# Minibinder edits against a Sphingomonadales DUF1795 protein

The surface this binder covers is made mostly of loops, where a small hydrophobic patch lies among polar and charged side chains. It belongs to a DUF1795 domain-containing protein from Sphingomonadales. The binder, an 81-residue minibinder, meets it mainly through helix 1, with help from helix 3.

Target sequence: MRALLLLAALALSTAAHPASAAALPDRWKTYINVRYGFAICYPSGLFEAQGEADNGDGQVFKARDGAELRAFGTNNVLDRSLAAEFAAQVRSFIGRNGKITYRVTRPGWEVVSGTNGGSRLFYAKTFARNDQFITFQLTYSKAATQRYRPVVDRLAQCFRLTQGHS

Starting binder: DDDEEVDLSKMTEEEKQEYYEMEKKVAKFAVKLSKKEFKKGKTLKEVYKFVKKVLKAKGIPTFIFSLYGFILAVYKQYKAE

This is the structural model for those sequences.
């Protein structure tokens, strides 16, 4: 019940968005990861894809304004719960001074967002499937919140599991 | 320092799937063994050397993935406990 209300709150932030294309970047591409079986869209006019890692784990995307998107899979070789693995990934990602200010936990996935040590914000989502974790992470300047709020909403909608194989 | 990368571009889809399964099994075994050795008070370097020796003795190629990265992750988890 409460988790559904939090998801509705996220939908309300997108509902304030004008119908015009000026509020979202107009050009989007899809990255498909074959190794872990996921897809994510990204604004290709804003982010430059850095190329898939040699081992097929995932990819980093960088924006000129310093925003960074990462999407990747990992095997649960440490035998951790979704909550424990995601907490460890987020702690490593946001550093010592980072703070989680928002969390949604559901069977099979979790979302957190917050600060990444001062003037930056982050948003991260992970799925658990077949003893694997599939994650995206976005960081951006707090000053760019109006630009990235609709981007976050779109990323969260298009980030999905595909045919899953190890 | 045996972080040799595997070239997936030279593999068929079937060979890639076999590699992914082998990598996963070896990583899980190495993690389990590393946890036991860290509990004995071994250093990161000692544990890495020991696990490499065990894998080599079992005929498991240690150059097919980044073994050090998995053992480092176990070390970090052990230190956080």
């Amino acid at each position: 019940m409460r988790a559904l209300l939090l998801l509705a709150a996220l939908a309300l932030s997108t509902a304030a968005h004008p119908a015009s294309a000026a509020a979202l970047p107009d050009r989007w591409k899809t990255y498909i990861n074959v190794r872990y079986g996921f897809a994510i869209c990204y604004p290709s006019g804003l982010f430059e894809a850095q190329g898939e890692a040699d081992n097929g784990d995932g990819q980093v995307f960088k924006a000129r304004d310093g925003a960074e998107l990462r999407a990747f899979g990992t095997n649960n070789v440490l035998d951790r719960s979704l909550a424990a693995e995601f907490a460890a990934q987020v702690r490593s990602f946001i550093g010592r001074n980072g703070k989680i200010t928002y969390r949604v936990t559901r069977p099979g996935w979790e979302v957190v967002s917050g600060t990444n040590g001062g003037s930056r914000l982050f948003y991260a989502k992970t799925f658990a499937r077949n003893d694997q974790f599939i994650t995206f992470q976005l960081t951006y300047s707090k000053a760019a919140t109006q630009r990235y709020r609709p981007v976050v909403d779109r990323l969260a909608q298009c980030f999905r599991l595909t045919q899953g194989h190890s | 320092d045996d972080d040799e990368e595997v070239d997936l571009s030279k593999m068929t889809e079937e060979e890639k799937q076999e590699y992914y399964e082998m990598e996963k099994k070896v990583a899980k075994f190495a993690v389990k063994l590393s946890k036991k050795e860290f509990k004995k008070g071994k250093t990161l370097k000692e544990v890495y050397k020991f696990v490499k020796k065990v894998l080599k003795a079992k005929g498991i190629p240690t150059f097919i993935f980044s073994l050090y990265g998995f053992i480092l992750a176990v070390y970090k988890q052990y230190k956080a406990e």

All structures and binding changes here are computational predictions, not experimental observations. Each mutant is made from, and compared with, the best design so far, called the baseline. Edited positions always belong to the binder.

## 1. Y20→V and K35→Q

In helix 1, Y20 rests against target R35, and K35 hydrogen-bonds to the backbone of target L78. In our computational screen, this pair is predicted to weaken binding greatly. No reliable pose emerges. Valine may be too short to cover the arginine, and glutamine loses lysine's charge and some reach, but the effects cannot be separated.

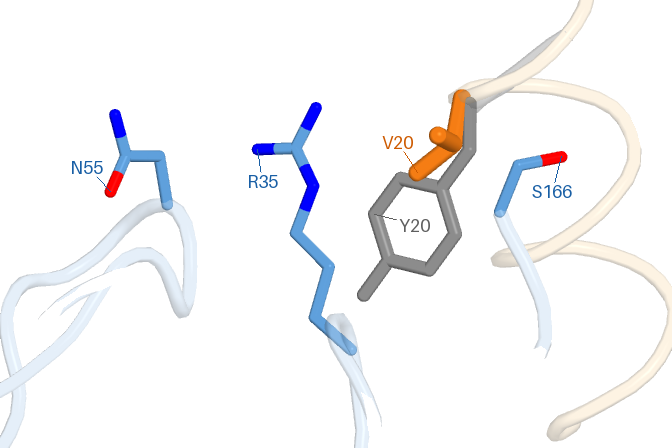
Y20→V laid onto the baseline pose near target R35, N55 and S166, with the old side chain gray, the new one orange and target residues blue. Each close-up shows one of several predicted models, with close polar atoms joined by dashes; the text follows the consensus of the predictions, so the two can differ.

## 2. Y19→H

Y19, in helix 1, has no lasting contact with the target. The Y19→H mutant is predicted to bind about as well as the baseline, which stays in place. Histidine makes no steady contact either, probably explaining the indifference.

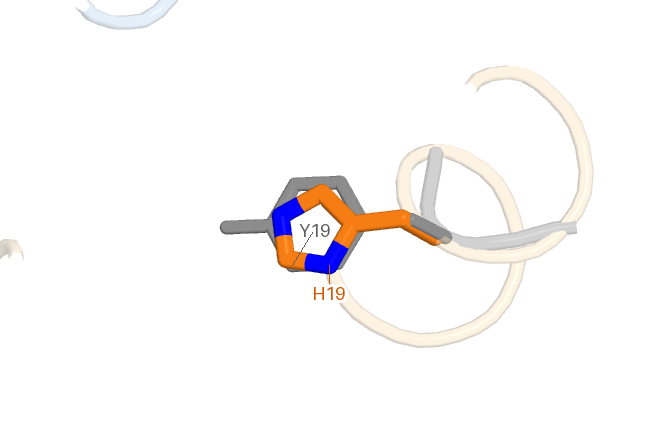
Y19→H, with no target residue near enough to draw.

## 3. K24→Q and F70→P

K24 in helix 1 lies against target N75, and F70 in helix 3 against target V77. Together the edits yield a binder expected to grip far less firmly. Its placement becomes uncertain. Proline removes an aromatic contact and tends to disrupt helices, making it a plausible cause, though K24→Q may contribute.

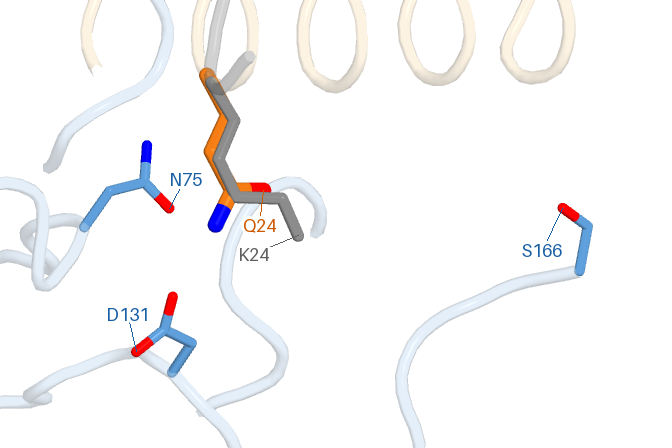
K24→Q with target N75, D131 and S166.

## 4. Q17→D and K28→S

Q17 in helix 1 only grazes target H165 and S166, while K28 leans on target V77 and forms a salt bridge with target D131. The screen predicts much weaker binding. The model finds no convincing pose. Serine offers neither lysine's long carbon chain nor its charge, although the added aspartate could also matter.

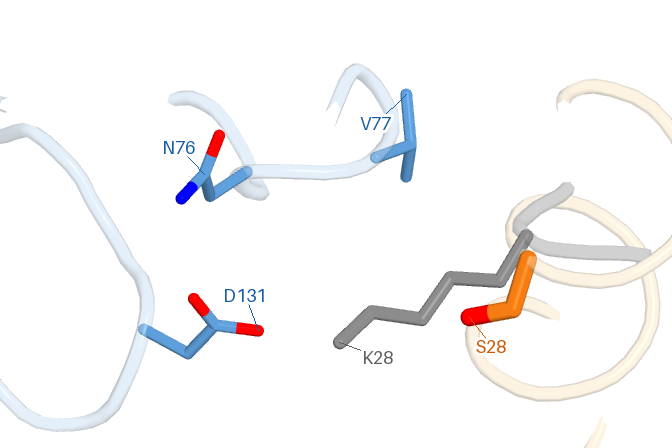
K28→S laid onto the baseline pose beside target N76, V77 and D131.

## 5. K28→F and Q77→Y

K28 again starts with its contacts to target V77 and D131, and Q77 in helix 3 brushes target L78 and R80. This mutant binds far worse in the model. No dependable pose is found. Phenylalanine cannot form a salt bridge, so this and the serine result suggest that position 28 needs its charge, though neither edit is tested alone.

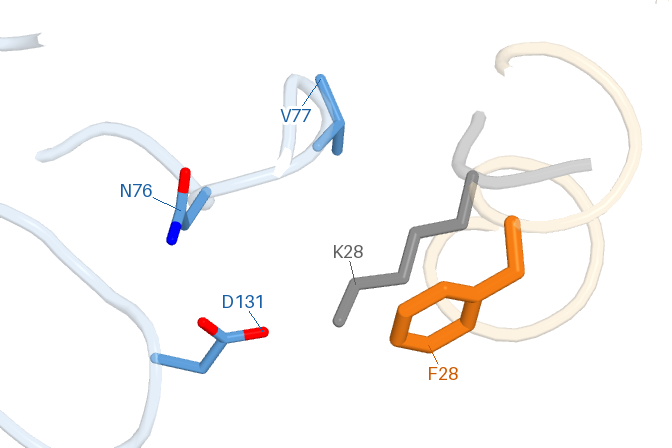
K28→F laid onto the baseline pose beside target N76, V77 and D131.

## 6. E21→L

E21, in helix 1, makes no consistent target contact. E21→L yields a binder expected to hold about as firmly, and the edit is not kept. Leucine also stays out of the interface, so the lost charge seems to matter little.

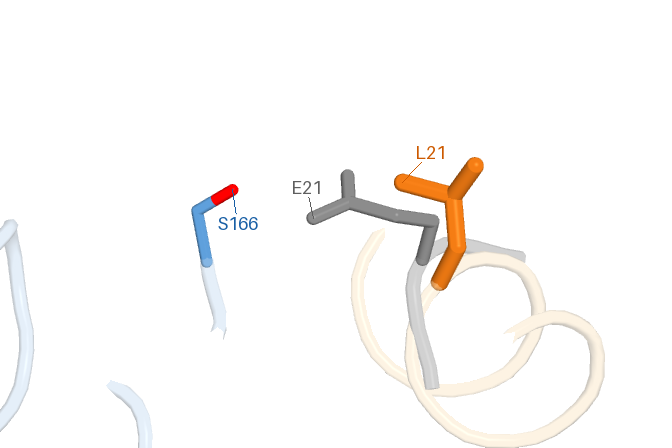
E21→L with target S166.

## 7. K35→R and I64→N

K35 hydrogen-bonds to the backbone of target L78, while loop residue I64 has no stable contact. The pair is predicted to strengthen binding and enters the baseline. The binder's new R35 keeps the backbone bond, N64 lightly touches target N55, and binder K28 gains a hydrogen bond to the backbone of target N76. Arginine is a versatile hydrogen-bond donor and asparagine suits a polar neighbor, so either edit could be responsible.

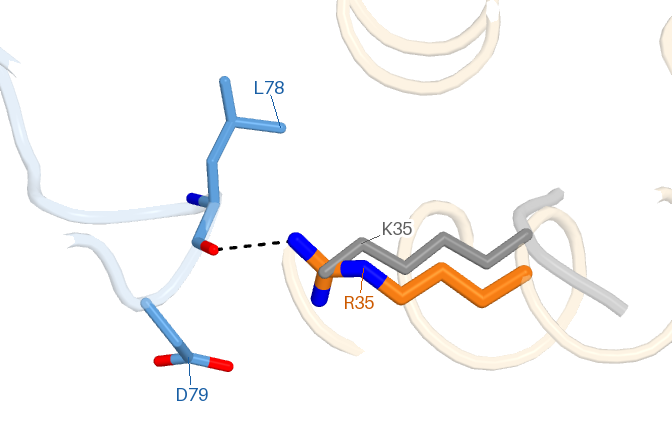
K35→R with target L78 and D79.

## 8. E23→L

E23, in helix 1, forms a salt bridge with target R35. The E23→L mutant is predicted to bind far worse. It has no well-defined pose. As this is a lone edit, the likely cause is the loss of the arginine's acidic partner, in contrast to the same substitution at position 21, outside the interface.

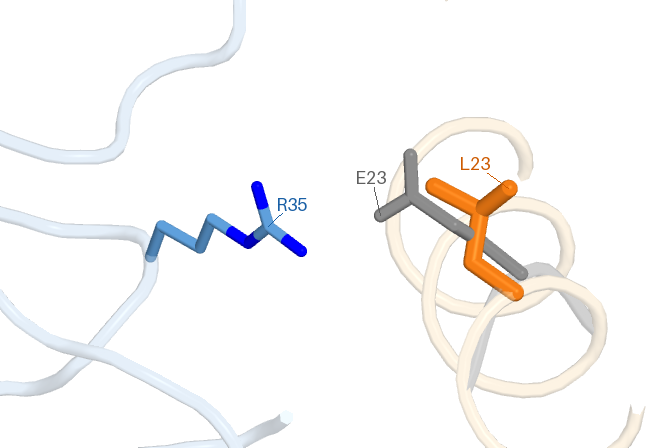
E23→L laid onto the baseline pose beside target R35.

## 9. Y20→W

Y20 sits against target R35 and S166. Y20→W yields a binder modelled to grip more firmly, and it becomes the baseline. W20 still covers the arginine and hydrogen-bonds to target N55, including its backbone. Binder E23 and the backbone of binder N64 also bond to that asparagine, and N64 settles against it. The larger ring and its NH donor probably suit this polar corner, where valine would offer neither.

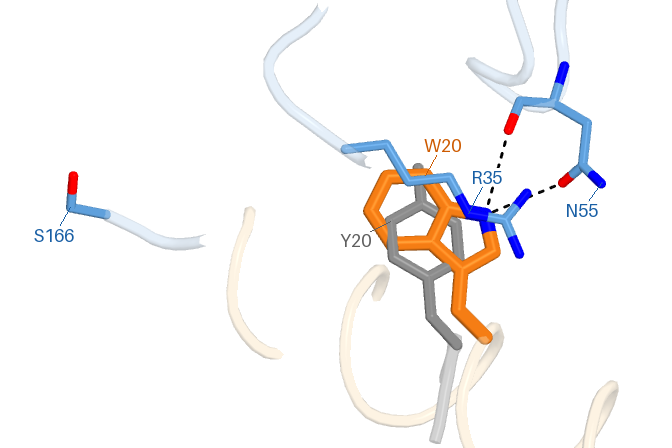
Y20→W with target R35, N55 and S166.

## 10. K24→Y

K24 rests on target N75. The screen predicts essentially unchanged binding, so the baseline stands. Y24 keeps that contact and also packs against and hydrogen-bonds to target D131. However, target N55 loses hydrogen bonds from binder W20, E23 and the N64 backbone, which may offset the gain.

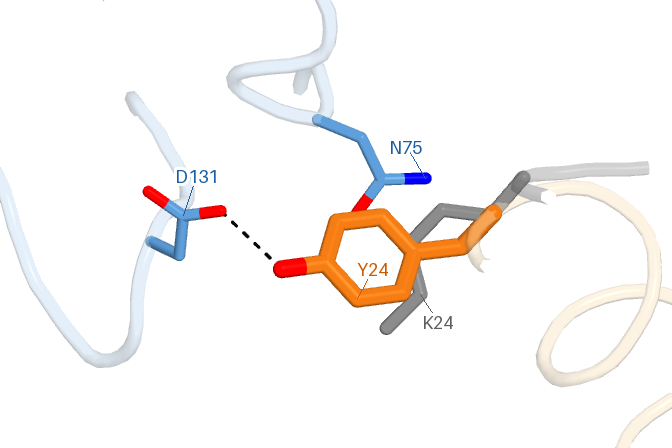
K24→Y with target N75 and D131.

## 11. V74→T

V74, in helix 3, just skims target L78. The V74→T mutant is computed to bind about as well and is not adopted. Threonine, similar in shape, makes the same light contact. Hydrogen bonds from binder W20 and E23 to target N55 drop out, as does a salt bridge from binder K28 to target D79, without evident cost.

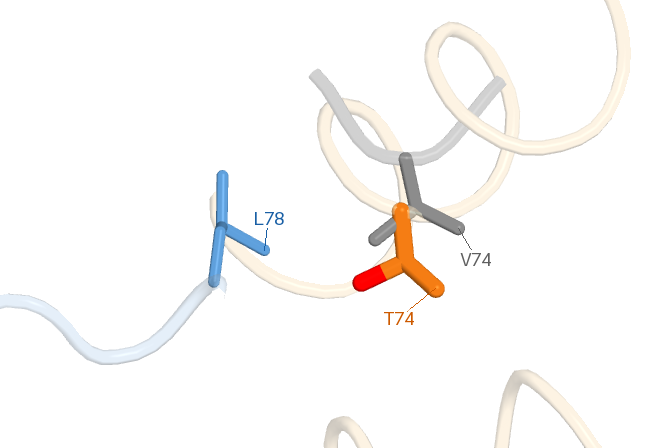
V74→T with target L78.

## 12. E13→L and Q17→K

Neither E13 nor Q17, both in helix 1, holds a steady contact in this baseline. The edits yield a binder expected to grip more firmly, and both carry forward. L13 grazes target V34 and K17 lies against target H165, while a W20 hydrogen bond and the N64 backbone bond to target N55 disappear. Extra packing at the rim may help, as may a more positive charge, but neither edit is isolated.

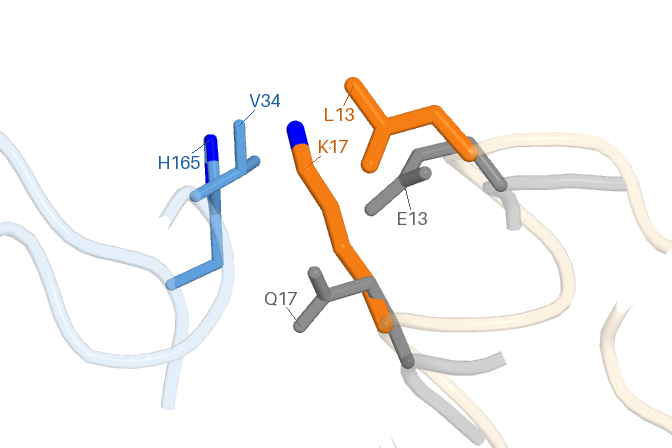
Q17→K and E13→L with target V34 and H165.

## 13. V31→W and R35→M

In helix 1, V31 nestles against target V77 and L78, and binder R35 bonds to the backbone of L78. This pair is predicted to weaken binding sharply. W31 contacts target L78 and D79 but not V77, and M35 has no lasting contact. Binder K28 gains packing on target V77, while binder A73 loses target L78. Tryptophan may crowd the patch, and methionine's side chain cannot donate the hydrogen bond; either could explain the drop.

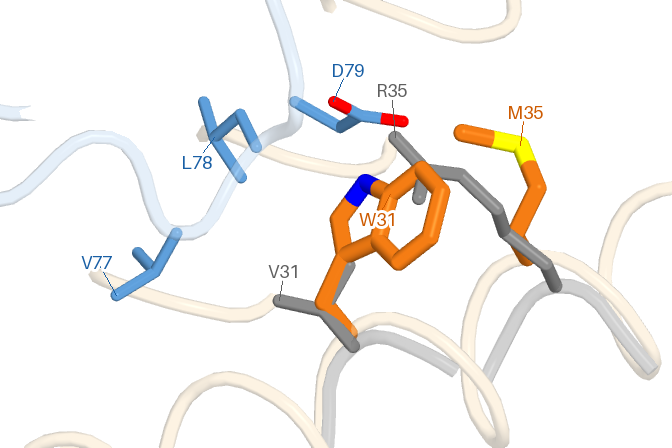
V31→W and R35→M with target V77, L78 and D79.

## 14. K24→Y

K24 still rests on target N75, in a baseline that now includes L13 and K17. The K24→Y mutant is predicted to bind better and is kept. Y24 makes the same contacts with target N75 and D131 as in mutant 10. Binder K28 also gains packing on target V77, and binder R35 a salt bridge with target D79. No bonds to target N55 are lost this time, partly because some are already absent, which may let the tyrosine's benefit show.

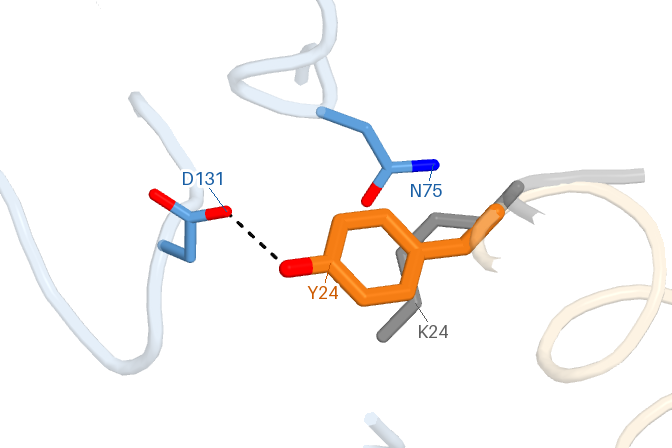
K24→Y with target N75 and D131.

## 15. Y19→H and P61→N

Y19 now brushes target N55, and loop residue P61 has no regular contact. The edits yield a binder expected to hold about as firmly, leaving the baseline unchanged. H19 keeps the light touch, N61 makes no steady contact, and binder N64 gains packing on target N55. Both edited positions appear peripheral.

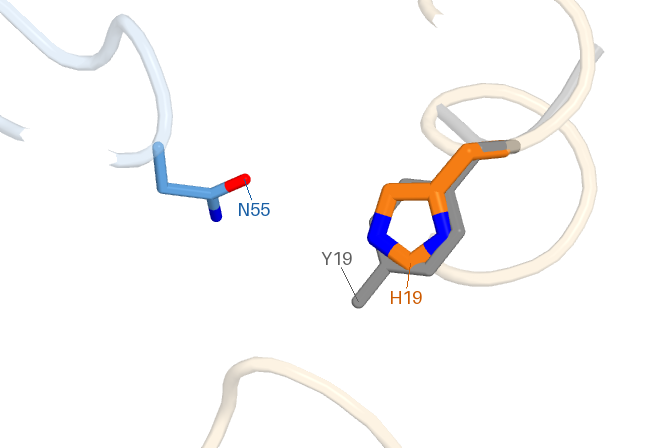
Y19→H with target N55.

## What the predictions favor

The best design is mutant 14, carrying E13→L, Q17→K, Y20→W, K24→Y, K35→R and I64→N. It has a confidently modelled interface and is predicted to bind far better than the start.

Final binder: DDDEEVDLSKMTLEEKKEYWEMEYKVAKFAVKLSRKEFKKGKTLKEVYKFVKKVLKAKGIPTFNFSLYGFILAVYKQYKAE

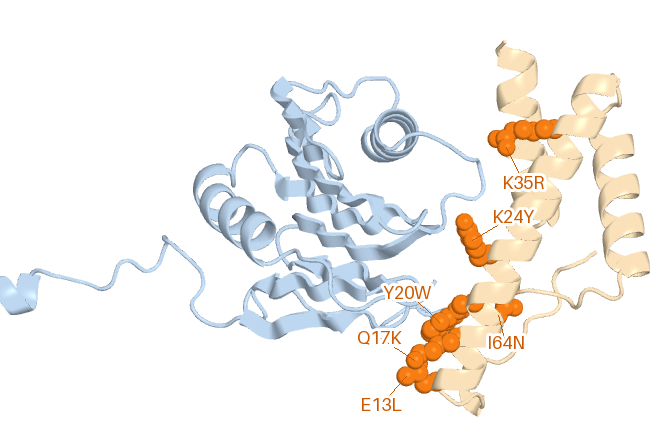
The final complex, with the target pale blue, the binder pale orange and side chains that differ from the start as orange spheres.

The predictions favor covering target V77 and L78 with hydrophobic binder residues: compact A27, V31 and A73, plus aromatic F70. Beside them, long, positively charged side chains at binder positions 28 and 35 pair with target D79 and D131 and donate hydrogen bonds to the loop backbone.

Target R35 is best met by an acid at binder position 23 and a large aromatic, preferably tryptophan, at 20. Tyrosine at 24 reaches target N75 and D131, though its benefit depends on the surrounding sequence. Binder K17 adds a rim contact with target H165, while positions 19, 21, 61 and 74 tolerate the edits tried.

The clearest thing to avoid is losing the acid at binder position 23. On the weaker evidence of paired edits, the predictions also disfavor uncharged residues at 28 or 35, a small residue at 20, a bulky one at 31 and proline at 70.